A binder at this site has to satisfy two kinds of chemistry at once. The target, a nucleotidyltransferase domain-containing protein from Bacillus salacetis, presents a strand whose backbone can accept a hydrogen-bonding partner, and beside it a helix that mixes hydrophobic and positively charged side chains. The starting design, a minibinder of 83 residues, lays a short strand along the first and a helix against the second. All structures and outcomes here are computed, and none has been tested by experiment.

Target sequence: MRRDEKKAKITGTCFNCPTNKGSRSTSKRRKRTLLLKEKANTLLYRFTNWTETQDSILAAAVVGSFARGDYHEGSDVDLVIITTDKKAVMRAVFSDFVYETIIRFQIEEWGPYLSSLRIVYDNGLEVEFGVTTVDWVKEPLDSGTKNVVKDGFRSLLDKEGLFGEINQFLEEK

Starting binder sequence: MRRFRGGFLPFRVPVDVREMRREFGAGRVREVVNEIIDITPDHYERYLELQEREGIYISDEDFLRSLARSLRRLRRRFLRERR

A model of the two together, with the target as the first chain:
Amino acid sequence: MRRDEKKAKITGTCFNCPTNKGSRSTSKRRKRTLLLKEKANTLLYRFTNWTETQDSILAAAVVGSFARGDYHEGSDVDLVIITTDKKAVMRAVFSDFVYETIIRFQIEEWGPYLSSLRIVYDNGLEVEFGVTTVDWVKEPLDSGTKNVVKDGFRSLLDKEGLFGEINQFLEEK
Amino acid sequence: MRRFRGGFLPFRVPVDVREMRREFGAGRVREVVNEIIDITPDHYERYLELQEREGIYISDEDFLRSLARSLRRLRRRFLRERR
Repeated sequence: MRRDEKKAKITGTCFNCPTNKGSRSTSKRRKRTLLLKEKANTLLYRFTNWTETQDSILAAAVVGSFARGDYHEGSDVDLVIITTDKKAVMRAVFSDFVYETIIRFQIEEWGPYLSSLRIVYDNGLEVEFGVTTVDWVKEPLDSGTKNVVKDGFRSLLDKEGLFGEINQFLEEK
Repeated sequence: MRRFRGGFLPFRVPVDVREMRREFGAGRVREVVNEIIDITPDHYERYLELQEREGIYISDEDFLRSLARSLRRLRRRFLRERR
């Protein structure tokens, strides 16, 4: 048995095969992308409001495809949170931030200062809450930080101007 | 060094919340998750300290085994309390 692959063929899963070439497939993809957009927009609105209430959260941003606007069906929302207390924020993301029902999550440890809580909600949205400290934006910017923000960056909250070096870096590009 | 490279693979602790509700009861899920969140970063930080500052080398597999042991002890504690 294969460890991590399914046997089903993607092309073989269309069982109502009146193939309306282009139009129905295109319409279903566009509808699913609009649902993803609505789910993510609700998430970002609630998340931004929630971070404003959290004294230990200094700054937050969206990165990646949702910062660029070129997300597609299956894209996850990638968030970065700069905090004075990583574990408290990780607990609060699970227990206090209100969105949809969490069906599973994964804790990921990314080097010395970033931990993420990757959550799958029951509406299908996957969100990575990257929780880090001011070390993430320390001068000079780490190459890891530069690589992330080059692929898309949009500030959601910045109580202390911590994203100044990132903004300067991106303007020079 | 794996932590430096782009596309760097993290150490991961997957948790299925629906299975936790069945195993521990819905009223205990928050407590169990909070303890997993408390333990996992501390284990990883200690692993880094032992290697980088104290010169004690621990393989990735040994680290994951140690973390898994701590998580299993946690699980057993909560299961005893459910009885």

Each trial alters the working design, the best binder so far, and is judged against it.

The first trial, F8Y, adds a hydroxyl to Phe8, a binder loop residue resting on the target's Trp110. Applied to the starting design, it is predicted to be binding-neutral. The tyrosine lies against target Gly111 and Pro112 instead, so this loop appears to offer an aromatic ring more than one resting place.

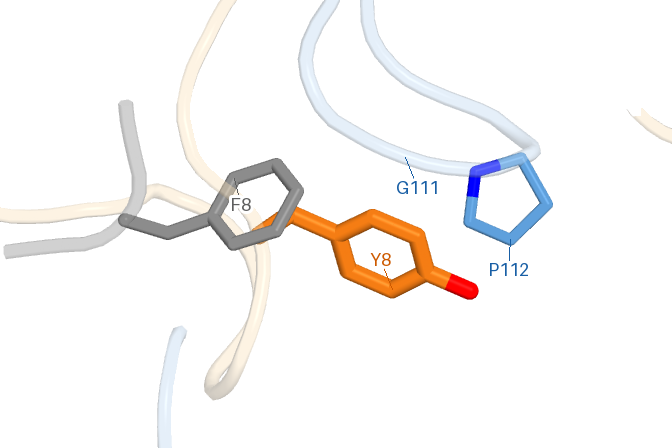
F8Y near target Gly111 and Pro112, with the old binder overlaid on the new pose, the old side chain in gray, the new in orange and target residues in blue. In every panel, a dashed line is a polar contact in that particular model; some don't hold up in repeat predictions, and the text doesn't count them.

The binder is next altered by F4E+R12E+D16E+L48V. Its Arg12, in the strand, packs against target Gln106 and forms a salt bridge with Glu108, and its Leu48 touches target Pro112. Asp16 only grazes the target, and Phe4 has no lasting contact. The predicted grip is greatly loosened, and no reliable pose emerges. Placing a carboxylate opposite Glu108 is a plausible cause, although the other substitutions may contribute.

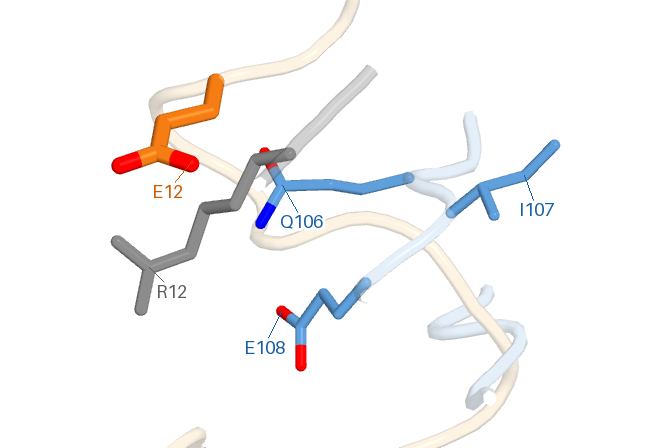
R12E overlaid on the earlier pose, beside target Gln106, Ile107 and Glu108.

V15G+D16A+R30N+N34D involves both binding elements. In the binder's strand, Val15 pairs with and packs against target Phe105, next to the lightly engaged Asp16. In its second helix, Arg30 and Asn34 touch target Ser95 and Arg91, respectively. With these substitutions, predicted binding falls steeply and the complex cannot be placed with confidence. Trimming strand and helix side chains together may remove too much support, but no single change can be blamed.

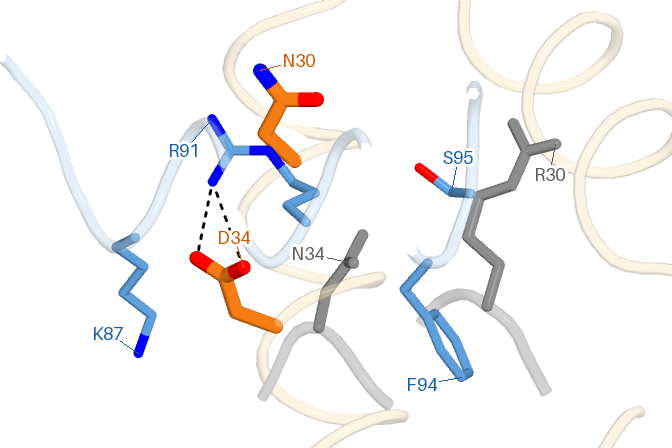
N34D and R30N, with target Lys87, Arg91, Phe94 and Ser95.

N34F, made alone, puts an aromatic ring where the binder's Asn34 meets target Arg91. The modeled complex suggests essentially unchanged binding. Phe34 covers both Arg91 and Ser95, but binder Val17 and Val29 lose target Phe94, and binder Arg30 loses Ser95. The gain seems to be offset nearby.

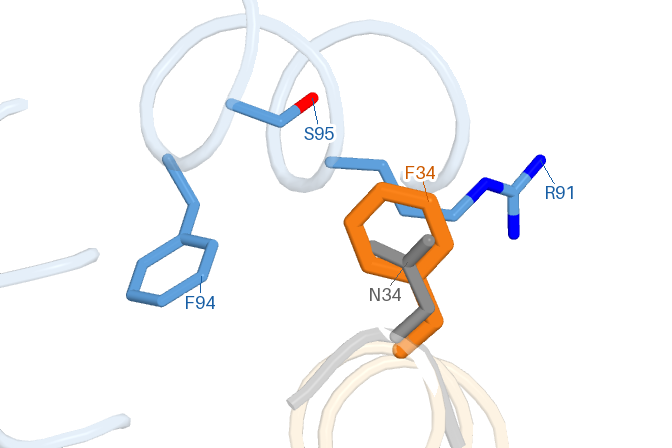
N34F beside target Arg91, Phe94 and Ser95.

V17I adds a methylene group in the binder's first helix, where Val17 nestles among target Phe94, Ile103 and Phe105 and makes a backbone hydrogen bond to Ile103. According to the prediction, this makes the binder worse at holding the target. Isoleucine keeps those contacts and reaches target Ile102, while binder Val29 leaves Phe94. The contacts do not clearly explain the loss, though the niche may already be full with valine.

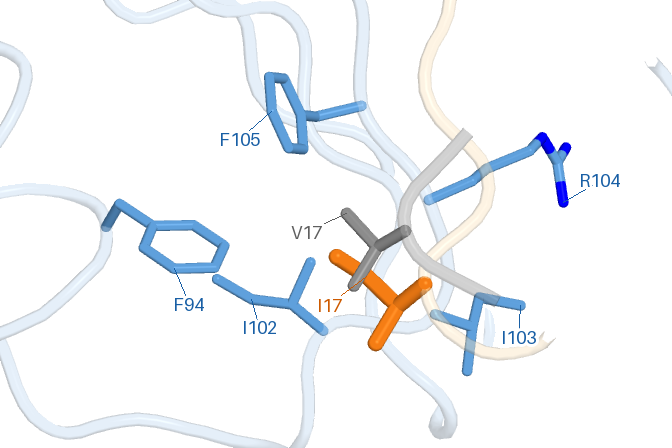
V17I among target Phe94, Ile102, Ile103 and Phe105.

In L9A+P14K+R18Y+N34I, the binder's Leu9 has no steady partner, Pro14 brushes target Phe105 and Gln106, Arg18 leans on target Ile103, and Asn34 on target Arg91. Applied to the working design, the set is predicted to disfavor binding strongly. It yields no trustworthy pose, so the cause remains open.

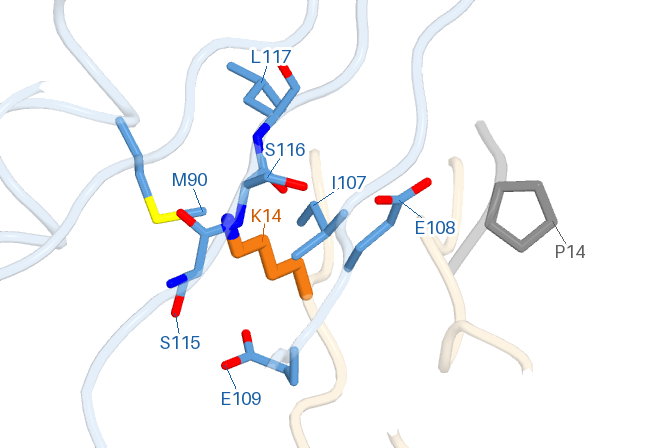
P14K overlaid on the earlier pose, with target residues including Ile107, Glu108 and Glu109.

F8L+L9I+V13A+L48G alters the binder's Phe8, which sits on target Trp110, its unengaged Leu9, its Val13, backbone-bonded to target Ile107, and its Leu48, which touches target Pro112. The computed grip is loosened. The pose shifts, none of the new residues holds a steady contact, and binder Phe11 loses its backbone bond to target Glu109. Alanine favors strands less than valine does, which, along with the smaller side chains at 8 and 48, may let this end of the interface peel away.

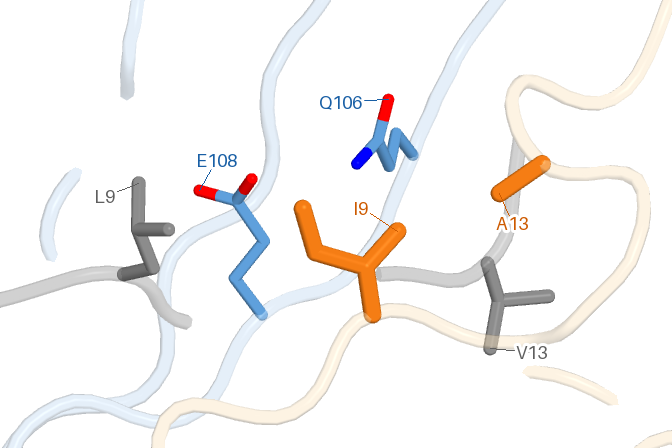
V13A and L9I near target Gln106 and Glu108, with the old binder overlaid on the new pose.

P10Q replaces the binder's Pro10, which lies against target Glu108 and Trp110 just before the strand. When this substitution is made, predicted binding stays about level. Gln10 retains Trp110 and makes a backbone hydrogen bond with target Glu109. Elsewhere, binder Arg12 loses Gln106 and binder Pro41 loses Glu109, which may cancel the benefit.

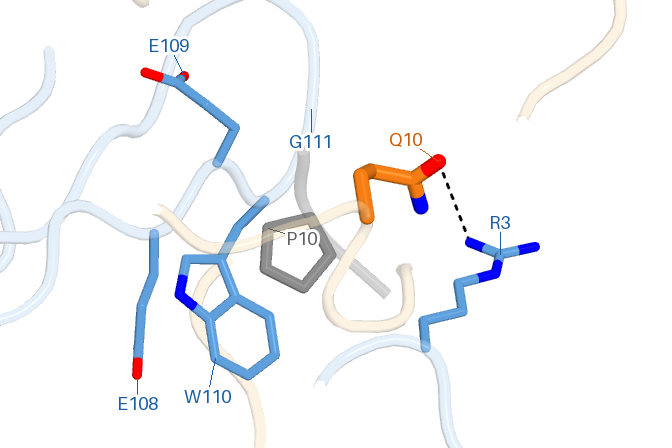
P10Q beside target Glu108, Glu109, Trp110 and Gly111.

F11R+V13Y+P14I+D38E rewrites much of the binder's strand, where Phe11 and Val13 pair with target Glu109 and Ile107 and Pro14 makes only glancing contact. It also lengthens Asp38, the salt-bridge partner of target Arg91. The model suggests looser binding. In a shifted pose, Glu38 bridges to both Lys87 and Arg91 of the target, and Ile14 packs against its Arg104 and Gln106, but the backbone bonds at binder positions 11 and 13 disappear. Added side-chain contacts apparently cannot make up for lost strand pairing.

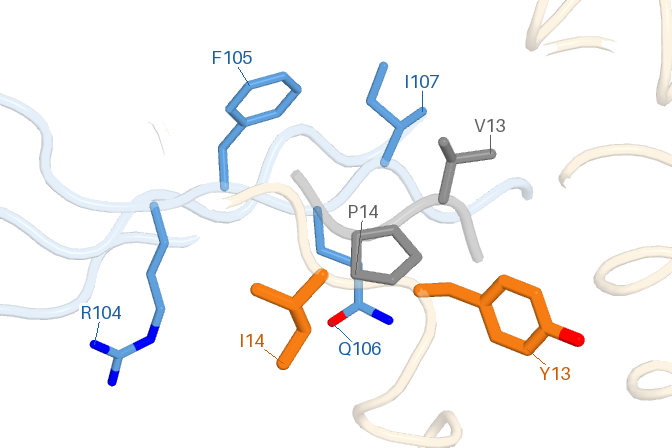
P14I and V13Y along target Arg104, Phe105, Gln106 and Ile107.

P14V changes only the binder's Pro14, the strand residue that skims target Phe105 and Gln106. The prediction has this binder better at holding the target, and it becomes the working design. The pose shifts, and Val14 forms backbone hydrogen bonds with Thr13 and Phe15, in a loop near the target's amino terminus, while packing against target Cys14 and Gln106. Binder Arg12 also pairs with that loop, at Thr11 and Thr13.

Proline has no amide hydrogen to donate, so replacing it probably opens the strand's other edge, allowing target backbone to pair on both sides. Lysine and isoleucine also restore that hydrogen, yet appeared in poorer variants, so any such benefit evidently depends on the accompanying residues.

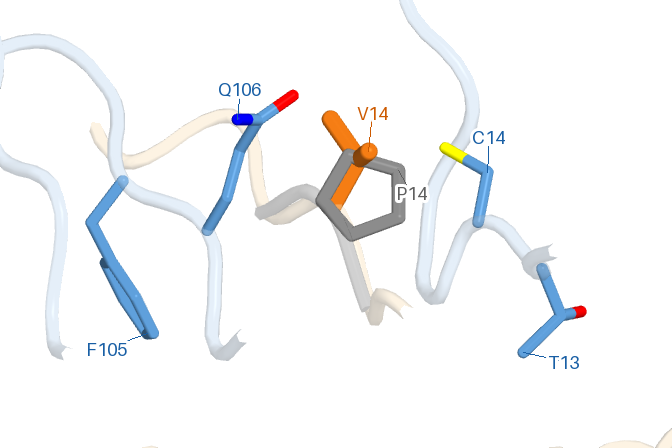
P14V with target Thr13, Cys14, Phe105 and Gln106, the old binder overlaid on the new pose.

N34F+P41L concerns the binder's second helix, where Asn34 touches target Arg91 and Pro41 touches target Glu109. Applied to the working design, the pair is predicted to favor binding, and both are carried forward. Phe34 again spans Arg91 and Ser95, while Leu41 settles against target Lys86, Lys87 and Met90. Leucine suits a helix better than proline does, and can pack against methionine and the hydrocarbon stems of lysines. The earlier neutrality of N34F points toward Leu41, but the background has changed and the credit is uncertain.

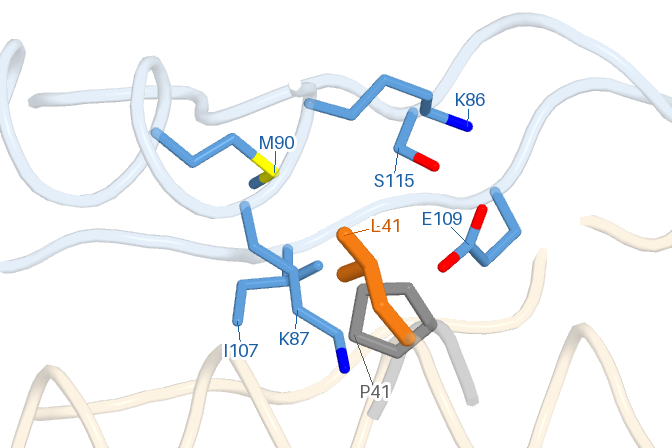
P41L with target residues including Lys86, Lys87, Met90 and Glu109.

The binder is then altered by L9I, at a loop leucine that now grazes target Glu109. Its predicted grip is kept much as it was. Ile9 touches target Thr11, a peripheral contact that seems to matter little, and leucine stays.

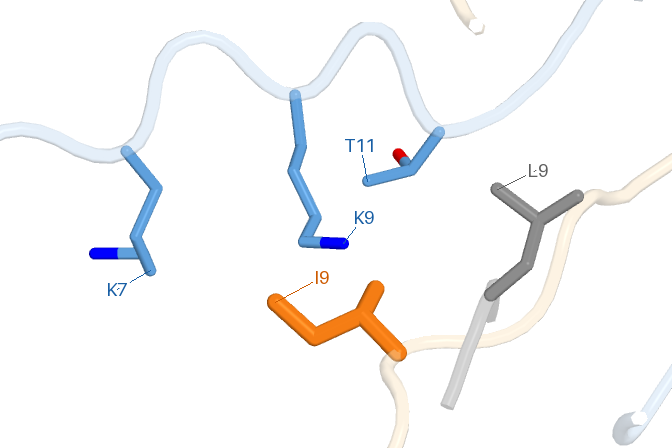
L9I near target Lys7, Lys9 and Thr11, with the old binder overlaid on the new pose.

R18W+F34K+L41A+D42I replaces the binder's Arg18, which is backbone-bonded to target Ile103, together with Phe34, Leu41 and Asp42. The last three face the target helix, with Asp42 forming a salt bridge to Lys87. Here predicted binding drops sharply. The pose moves, Trp18 touches Ile103 without the backbone bond, Ala41 keeps only Lys87, and Ile42 has no stable partner. Lys34 also brings positive charge against target Arg91. Poorer packing and poorer charge complementarity probably act together.

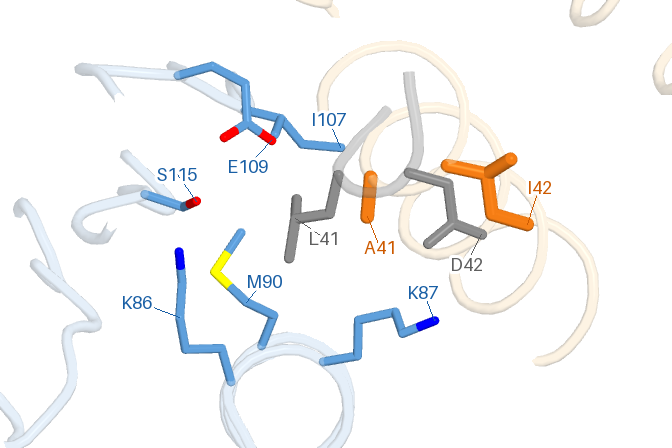
L41A and D42I, with target residues including Lys86, Lys87 and Met90.

P10Q+V15G+I36M+T40V touches the binder's loop, strand and second helix. Pro10 has a backbone hydrogen bond to target Thr11, Val15 pairs with and packs against target Phe105, Ile36 touches target Phe15, and Thr40 touches target Ile107. The modeled complex suggests tighter binding, and all four substitutions enter the working design.

Gln10 packs against target Trp110 and hydrogen-bonds to its backbone, and Val40 offers Ile107 a wholly nonpolar surface. Gly15 keeps the backbone bond, while Met36 spans target Phe15 and Phe105 and binder Met20 also reaches Phe105. The methionines may be filling room vacated by valine, which could explain why V15G is accepted here after appearing in a much poorer variant. No substitution is isolated, however.

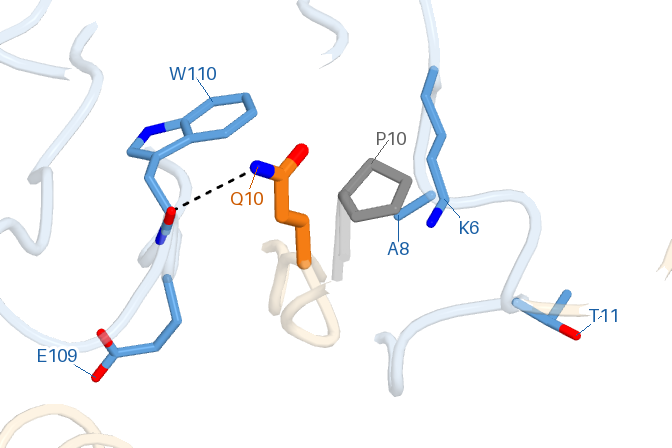
P10Q with target residues including Thr11, Glu109 and Trp110.

In D16N+E19P+M36Q+V40L, the binder's Asp16 has a backbone hydrogen bond to target Asn16, and Glu19 lightly touches target Asn16 and Lys21. Met36 lies against the two target phenylalanines, and Val40 against target Ile107. According to the prediction, the binder becomes far worse at holding the target, with no dependable pose. Proline may disturb the first helix, and glutamine would put a polar amide against aromatic rings, but these effects cannot be separated.

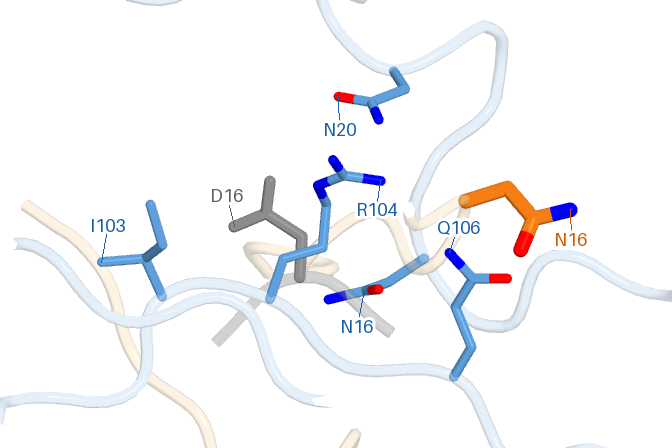
D16N overlaid on the earlier pose, with target residues including Asn16, Ile103 and Arg104.

F11Y+V14S+R22Y+F24V alters the binder's strand, where Phe11 pairs with target Glu109 and Val14 pairs with the amino-terminal loop while touching target Cys17 and Gln106. It also alters the first helix, where Arg22 sits near the like-charged target Lys21 and Phe24 packs against target Phe15. The set is predicted to disfavor binding heavily, and no convincing pose is found. Thinner packing around Phe15 is one possible contributor.

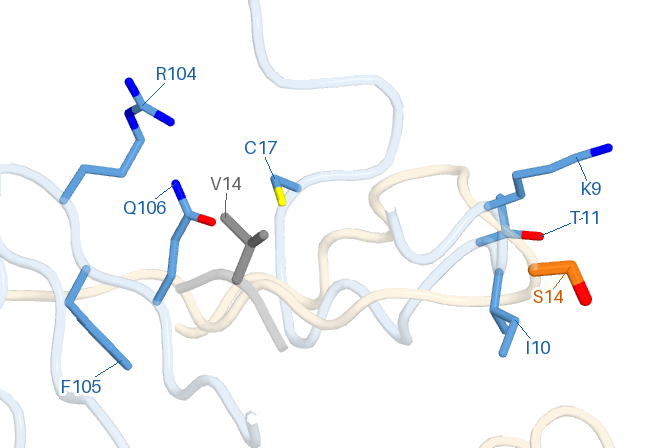
V14S overlaid on the earlier pose, with target residues including Cys17, Arg104 and Gln106.

With V14S+F34L, the binder exchanges that same strand valine and the phenylalanine covering target Arg91 and Ser95. Its computed grip is about the same, and the working design is retained. The pose shifts, and Ser14 gives up the loop pairing but hydrogen-bonds to target Gln106. Leu34 keeps both helix contacts and adds a backbone hydrogen bond to Arg91. Serine alone is therefore unlikely to explain the preceding result, and neither valine nor its loop pairing appears indispensable at this stage.

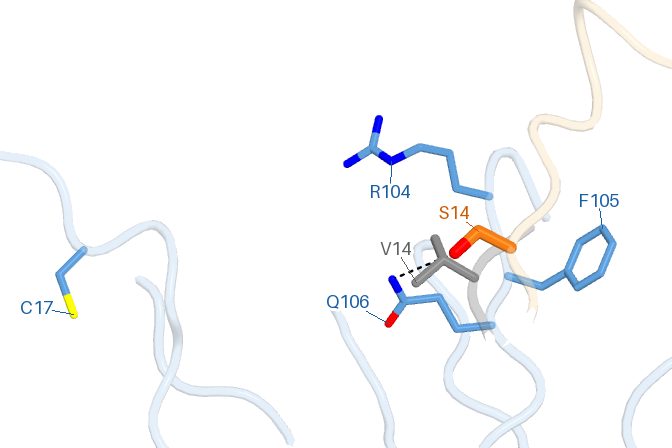
V14S with target Cys17, Arg104, Phe105 and Gln106.

F24Y adds a hydroxyl to the binder's Phe24, which rests on target Phe15. With this change, predicted binding stays put. Tyr24 has no steady target contact, and in the shifted pose binder Val14 loses its backbone bond to Phe15. The contacts do not explain why these losses cost so little, and phenylalanine is kept.

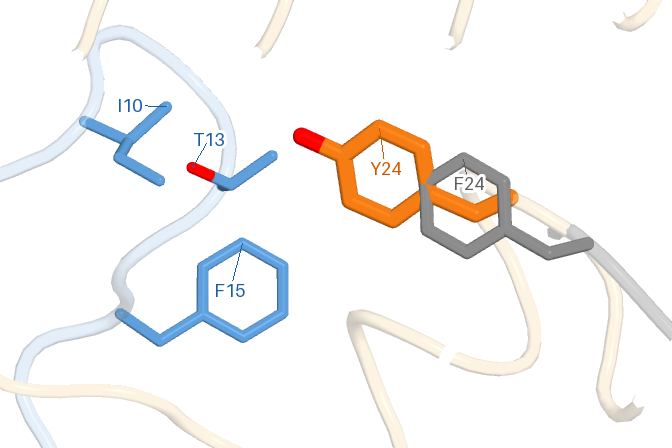
F24Y near target Ile10, Thr13 and Phe15.

The best design overall carries P10Q+P14V+V15G+N34F+I36M+T40V+P41L. It is predicted to bind far better than the starting design, through a confidently modeled interface.

Final binder sequence: MRRFRGGFLQFRVVGDVREMRREFGAGRVREVVFEMIDIVLDHYERYLELQEREGIYISDEDFLRSLARSLRRLRRRFLRERR

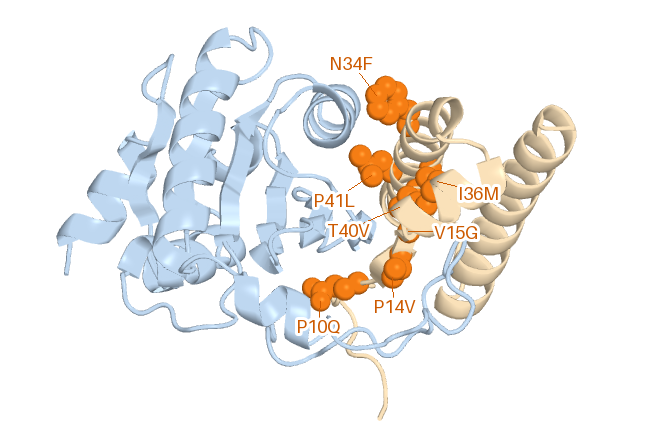
The final complex, with the target in pale blue, the binder in pale orange and the side chains that differ from the start as orange spheres.

For this target, the predictions favor continuous backbone pairing, with binder positions 11, 13, 15 and 17 bonded to target Glu109, Ile107, Phe105 and Ile103. Position 14 does better with valine than with proline, reaching the target's amino-terminal loop, and serine is tolerated there in at least one setting. Position 17 prefers valine to the larger isoleucine.

Around that strand, the models favor nonpolar packing: binder Val33 and Met36 against target Phe105, Met36 and the third helix against target Phe15, Ile37 and Val40 against target Ile107, and Leu41 against target Met90. Position 34 accepts phenylalanine or leucine. The best design also pairs opposite charges, with binder Arg12 facing target Glu108 and binder Asp38 and Asp42 facing target Arg91 and Lys87, while binder loop positions 8 to 10 tolerate conservative or modest changes. The changes to avoid, inferred largely from combined substitutions, are those that break the strand pairing, reverse or remove these charges, or make the packing residues of the second helix small or polar.